The binder, a nanobody, covers a surface of bacterial arsenate reductase made up of a largely hydrophobic strand, the loop and helix that follow it, and parts of neighbouring helices.

Target sequence: MKLYGIPNCNTVKKARTWLTKNHIDIPFHDFKKQGVSEELLKAWLKQVNWEKLVNRQGTTWRQLPDEAKAAVCDESSAIRLMLEKSSVIKRPVLEMDGKIILGFDEAIYQTLFRTK

Starting nanobody: EVQLVESGGGVVQPGGSLRLSCAASGFTLSDYDMYWYRQAAGIERELIAAILITGLEVYVDSVKGRFTISRDNSENTMYLQMNSLRAEDTGLYYCARDDTGLYDSGVSTPKDRSWGQGTLVTVSS

In silico complex, binder last:
Amino acid sequence: MKLYGIPNCNTVKKARTWLTKNHIDIPFHDFKKQGVSEELLKAWLKQVNWEKLVNRQGTTWRQLPDEAKAAVCDESSAIRLMLEKSSVIKRPVLEMDGKIILGFDEAIYQTLFRTK
Amino acid sequence: EVQLVESGGGVVQPGGSLRLSCAASGFTLSDYDMYWYRQAAGIERELIAAILITGLEVYVDSVKGRFTISRDNSENTMYLQMNSLRAEDTGLYYCARDDTGLYDSGVSTPKDRSWGQGTLVTVSS
Repeated sequence: MKLYGIPNCNTVKKARTWLTKNHIDIPFHDFKKQGVSEELLKAWLKQVNWEKLVNRQGTTWRQLPDEAKAAVCDESSAIRLMLEKSSVIKRPVLEMDGKIILGFDEAIYQTLFRTK
Repeated sequence: EVQLVESGGGVVQPGGSLRLSCAASGFTLSDYDMYWYRQAAGIERELIAAILITGLEVYVDSVKGRFTISRDNSENTMYLQMNSLRAEDTGLYYCARDDTGLYDSGVSTPKDRSWGQGTLVTVSS
């Protein structure tokens, strides 16, 4: 199991705080420090389409020029954007048994880790 | 407009089975994390099962082994097969769509969901 994200992001902080509170110690991959590889994104995109992995509701996406937004129209262009601007990747990403879980939902995490 | 319509509820004896349906319109169901919630009288809604966009199925311990969540993408419909029903399974069953991707938070809460109106399941002898 591994958690990916940007440590200063509120949703990532909430997920990591919940994990610590529940005595769950899993590796954390910092997108900014450790980077993001094309191989990782391709593996994730076998599970979800790029439109679900790119956070088009987030500040980084909204601040892109209209031309840059329009250029993101397929998996290849989405990968290029995510490699250049890892802040557009939905976060946190929890990787568990080869499956990814996007975002943080306490009830889902409680069920996945069997806490309560 | 996003709509979720639950059906398949009814009255059943303990040990019986029911199949709930959640018909979705206005969006592609497989593009979202989808949930089943249950609300007993006087209690807040509680998660019972989810099917994530990756196809991962999630069940709370009280229903694991008895309930099965599934989806049919060609009909844009999610299902909950409920077997070995018990009196404590009585309640109003809601399907929900995760709307967290519409906001910058990334934290999924009941406020961040689209809900159906519910279908009533009564388990009584």

Residues are numbered sequentially along each chain, without an antibody numbering scheme. At the start, the binder's CDR2 lies against target Ile101 and its surroundings, while CDR3 hydrogen-bonds to target Thr11, Phe104 and Asp105. All structures and binding outcomes here are computed by a predictive model, not measured. Each variant is built on and compared with the template, the best design so far.

## Variant 1: Tyr103

Phenylalanine goes in place of CDR3 Tyr103, which only grazes target Gln57. Computed binding holds level, and the edit is not kept. The new ring brushes target Asn55 and Gln57, and binder Asp31 stops resting against target Lys52. The hydroxyl appears dispensable.

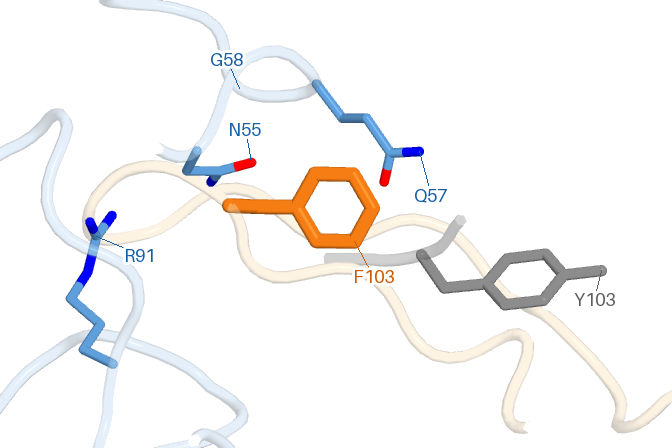
Phenylalanine (orange) in place of Tyr103 (gray), with target Asn55, Gln57 and Arg91 in blue and the old binder overlaid on the new pose. Throughout, dashed lines are the polar contacts of just the one model drawn; some don't hold up in repeat predictions, and the text doesn't count them.

## Variant 2: Val107

The edit is asparagine in place of CDR3 Val107, which sits against target Thr11 and Lys14. Predicted affinity is about the same, so valine stays. Asparagine finds no lasting partner, while binder Asp61 gains a salt bridge to target Arg114, possibly offsetting the lost packing.

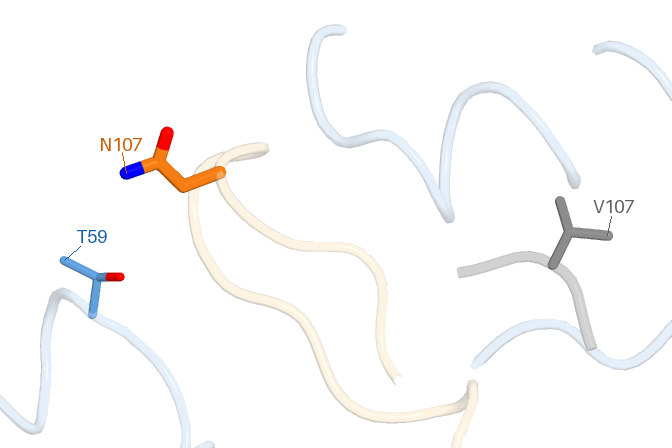
Asparagine in place of Val107 near target Thr59, with the old binder overlaid on the new pose.

## Variant 3: Gly106

CDR3 Gly106 shares a backbone-to-backbone hydrogen bond with target Phe104. With leucine in its place, computed binding hardly moves, and the template stands. The leucine backbone bonds to target Thr11 instead, suggesting that the loop can trade one anchor for another.

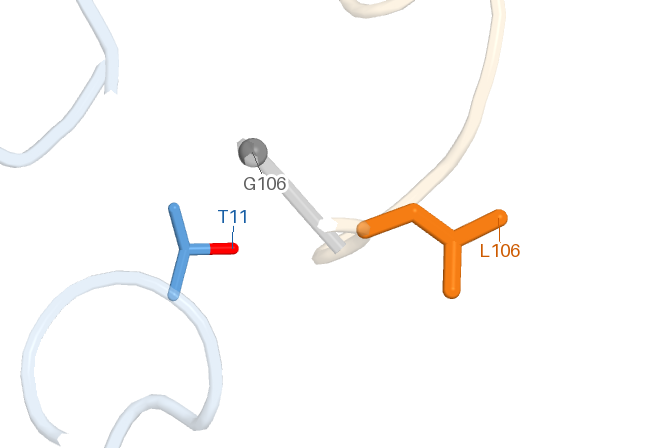
Leucine in place of Gly106 beside target Thr11, with the old binder overlaid on the new pose.

## Variant 4: Val107

Isoleucine in place of Val107 enlarges the side chain that meets target Thr11 and Lys14. The edit is predicted to leave binding much as it is and is dropped. Isoleucine only skims target Lys14, and binder Ser108 loses its backbone bond to target Phe104. The contacts do not explain why these losses are tolerated.

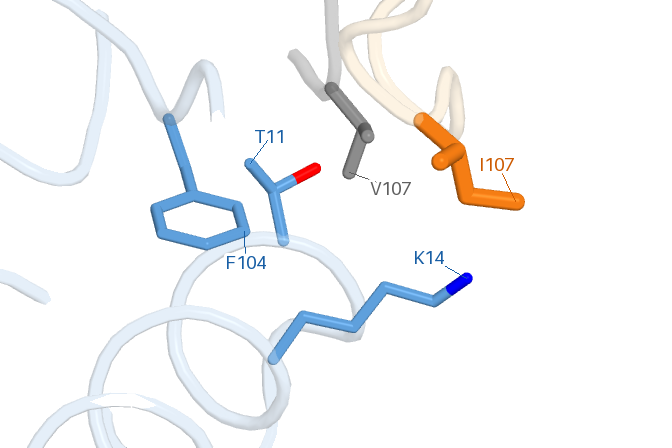
Isoleucine in place of Val107, with target Thr11, Lys14 and Phe104.

## Variant 5: Val107

Threonine in place of Val107 brings a hydroxyl to the branched side chain beside target Thr11 and Lys14. Predicted affinity is similar, and valine remains. Threonine settles against target Phe104, apparently exchanging one modest contact for another.

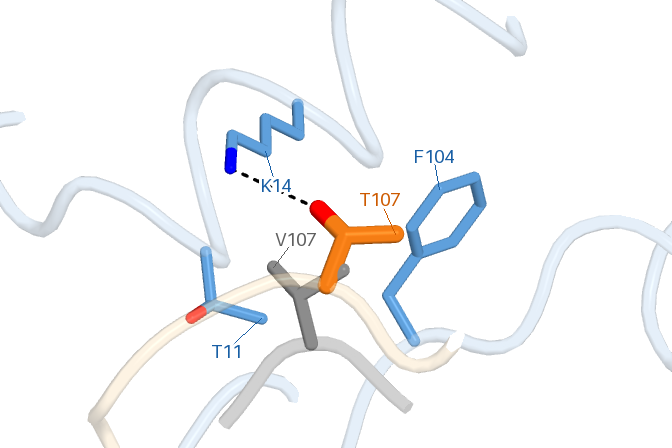
Threonine in place of Val107, with target Thr11, Lys14 and Phe104.

## Variant 6: Tyr32

This variant has phenylalanine in place of CDR1 Tyr32, which just reaches target Lys52. Computed binding is essentially unchanged, as is the template. Phenylalanine makes no persistent target contact, so the tyrosine's light touch probably contributes little.

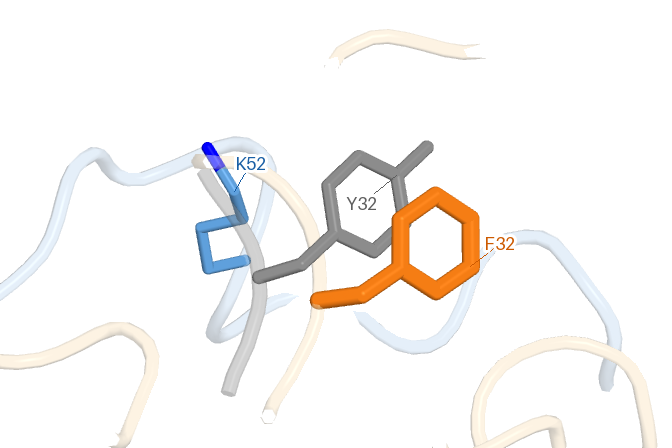
Phenylalanine in place of Tyr32 near target Lys52.

## Variant 7: Leu102

Proline goes in place of binder Leu102, a CDR3 residue in faint contact with target Gln57. Predicted affinity stays level, and proline is not adopted. It lies against target Lys90 and Leu102, though its backbone constraint may cancel any benefit from that packing.

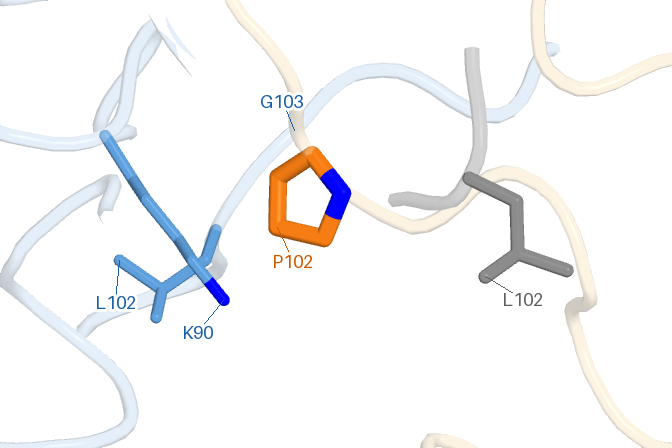
Proline in place of binder Leu102 near target Lys90, Leu102 and Gly103, with the old binder overlaid on the new pose.

## Variant 8: Asp33 and Val58

Two edits come together: asparagine in place of CDR1 Asp33, which grazes target Leu102, and tyrosine in place of CDR2 Val58, which rests on target Thr111. Computed binding goes down, and neither is kept. The pose is too uncertain for contacts to be read. Tyrosine might crowd the target helix, but either edit could be responsible.

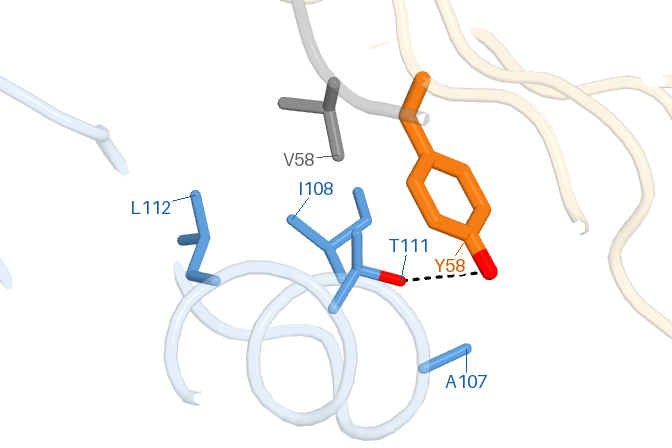
Tyrosine in place of Val58, with target Ala107, Ile108, Thr111 and Leu112.

## Variant 9: Asp104

Histidine goes in place of CDR3 Asp104, which lies loosely along target Asn55, Gln57, Gly58 and Thr59. The edit is predicted to improve binding, and this variant becomes the template. Histidine merely brushes target Gln57, so contacts do not explain the gain. Removing a charge that has no partner in this pose may help.

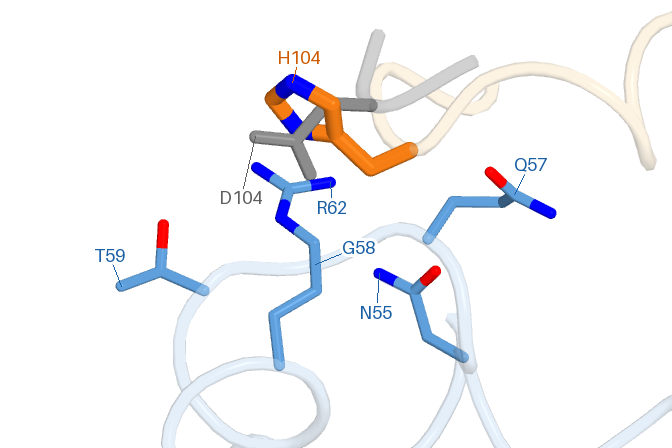
Histidine in place of Asp104, with target Asn55, Gln57, Gly58, Thr59 and Arg62.

## Variant 10: Thr100

Glutamate in place of Thr100 adds charge at a CDR3 position with no stable target contact. Computed binding shows no real change, so threonine stays. Glutamate also finds no partner, which may explain the indifference, although binder Thr54 loses contact with target Ile100, and hydrogen bonds from binder Ser105 to target Thr11 and binder Ser108 to target Asp105 disappear.

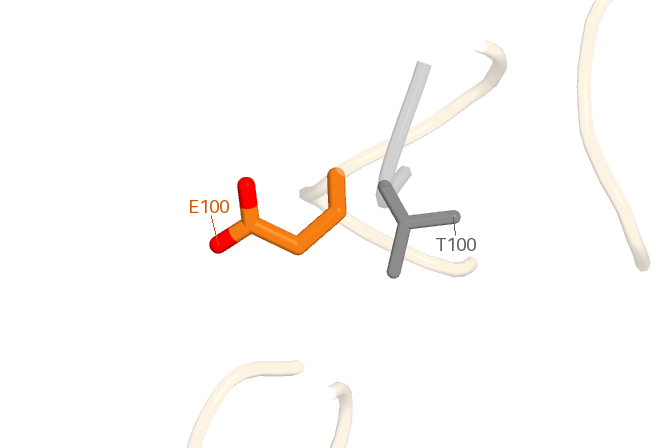
Glutamate in place of Thr100, with no target residue close enough to draw.

## Variant 11: Leu56

The edit is tryptophan in place of CDR2 Leu56, which lies across Lys99 and Ile101 of the target strand. Predicted affinity is lower, and leucine is retained. Tryptophan keeps both partners and also reaches target Met96 and Leu112. The rigid indole probably fits less comfortably than leucine despite touching more of the target.

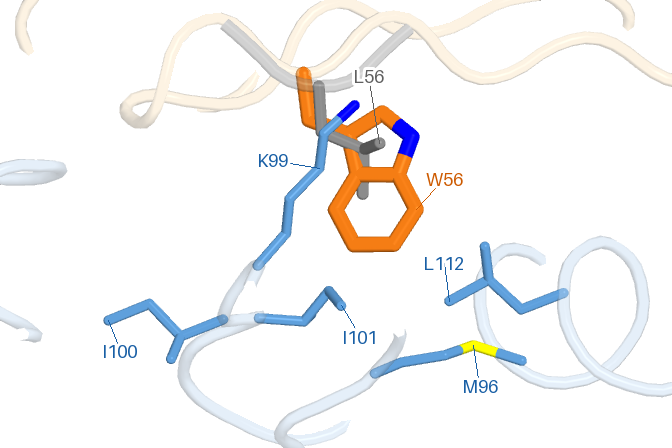
Tryptophan in place of Leu56, with target Met96, Lys99, Ile101 and Leu112.

## Variant 12: Asp33 and His104

This variant pairs glutamine in place of Asp33, which has no steady partner in the template, with aspartate in place of His104, which skims target Gln57. Computed binding goes up sharply, and both edits enter the template.

Gln33 lightly touches target Asp105 and Ile108. Binder Asp104 now nestles against target Cys9 and Arg91, forms a salt bridge with that arginine, hydrogen-bonds to the backbone of target Asn10, and bonds through its own backbone to target Thr11. Binder Tyr103 gains packing with target Lys90, while the hydrogen bonds from binder Ser105 to target Thr11 and binder Ser108 to target Asp105 are lost.

Because Asp104 restores the original residue, Gln33 is the only difference from the starting nanobody and accounts for the large predicted gain over it. Its action is probably indirect: removing a negative charge near target Asp105 may permit a pose in which the CDR3 aspartate finds complementary partners.

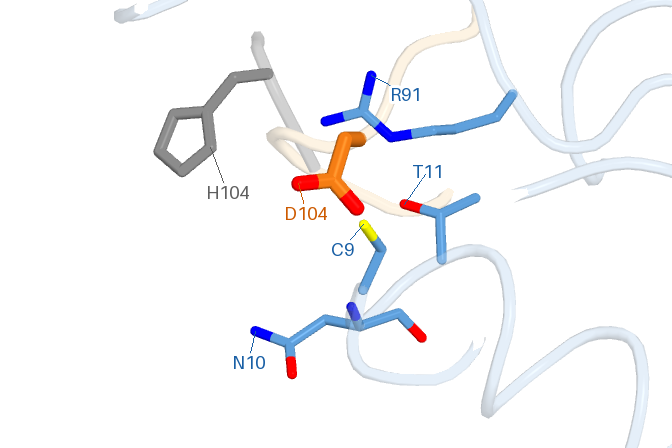
Aspartate in place of His104, with target Cys9, Asn10, Thr11 and Arg91 and the old binder overlaid on the new pose.

## Variant 13: Tyr59

CDR2 Tyr59 makes glancing contact with target Thr111. Phenylalanine in its place leaves predicted affinity about where it is and is not carried forward. The same faint contact persists, suggesting that the hydroxyl adds little.

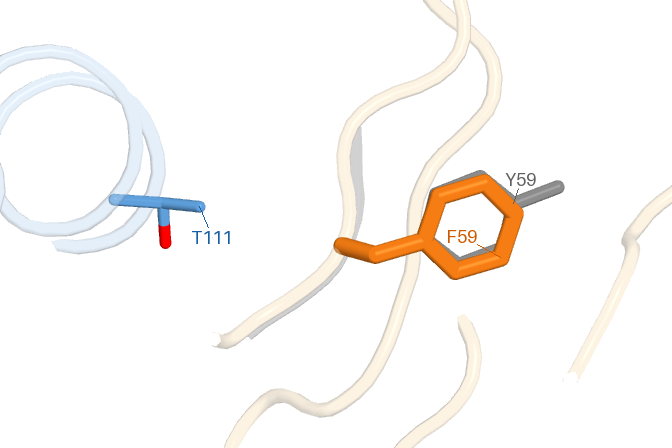
Phenylalanine in place of Tyr59 beside target Thr111.

## Variant 14: Gln33 and Lys111

Asparagine goes in place of Gln33, which brushes target Asp105 and Ile108, and aspartate in place of CDR3 Lys111, which has no lasting target contact. The pair is predicted to impair binding severely and is discarded. Neither new residue holds a target contact. Binder Asp104 loses its packing against target Arg91, although binder Ser108 regains its hydrogen bond to target Asp105. The shorter amide or the charge reversal could unsettle CDR3, but their effects cannot be separated.

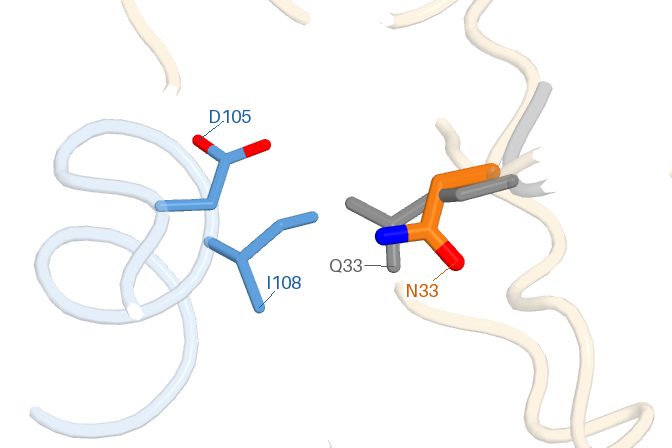
Asparagine in place of Gln33, with target Asp105 and Ile108.

## Variant 15: Val107

Glutamine goes in place of Val107, which in this template leans on target Lys14 and Phe104. Computed binding is about equal, and the template stands. Glutamine keeps the contact with target Phe104 and trades the one with Lys14 for a hydrogen bond to target Glu106, seemingly an even exchange.

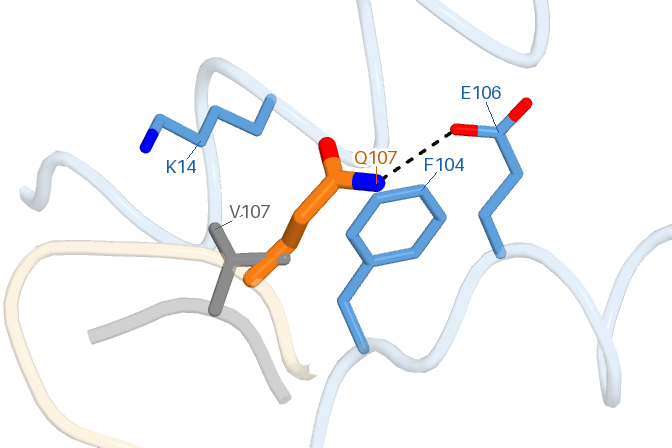
Glutamine in place of Val107, with target Lys14, Phe104 and Glu106.

## The resulting design

The best design is variant 12, the starting nanobody with glutamine in place of Asp33. Its predicted affinity is far higher than the start's, and its interface is modelled with confidence.

Final sequence: EVQLVESGGGVVQPGGSLRLSCAASGFTLSDYQMYWYRQAAGIERELIAAILITGLEVYVDSVKGRFTISRDNSENTMYLQMNSLRAEDTGLYYCARDDTGLYDSGVSTPKDRSWGQGTLVTVSS

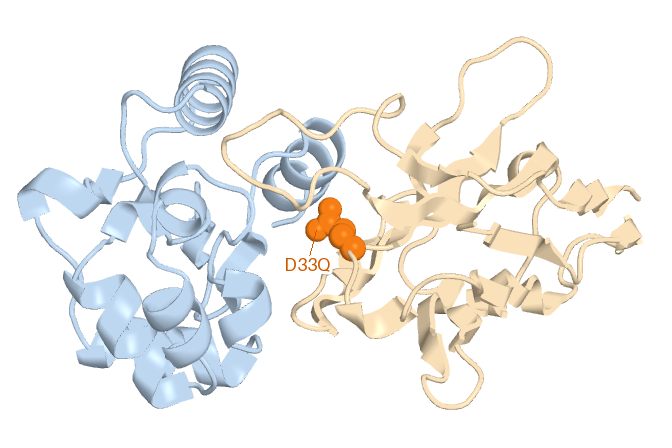
The whole complex, with the target pale blue, the binder pale orange and glutamine in place of Asp33 shown as orange spheres.

## What the predictions favor

The predictions favor aliphatic side chains in CDR2: binder Leu52 and Leu56 over target Ile101, Ile53 against target Lys52 and Leu102, and Val58 on target Thr111. Binder Tyr35 and Leu47 extend this packing to target Ile108 and Ala107.

CDR3 supplies most of the polar anchors: Asp104 pairs with target Arg91, Arg113 with target Asp105, and the Ser108 backbone with target Phe104. Binder Asp104 is favored together with glutamine at position 33; with aspartate at 33, histidine at 104 gives the higher predicted affinity.

Binder position 107 accepts several aliphatic and neutral polar side chains without gain, and the tyrosine hydroxyls at 32, 59 and 103 each appear optional. The predictions argue against tryptophan at binder position 56, and against asparagine at 33 combined with either tyrosine at 58 or aspartate at 111.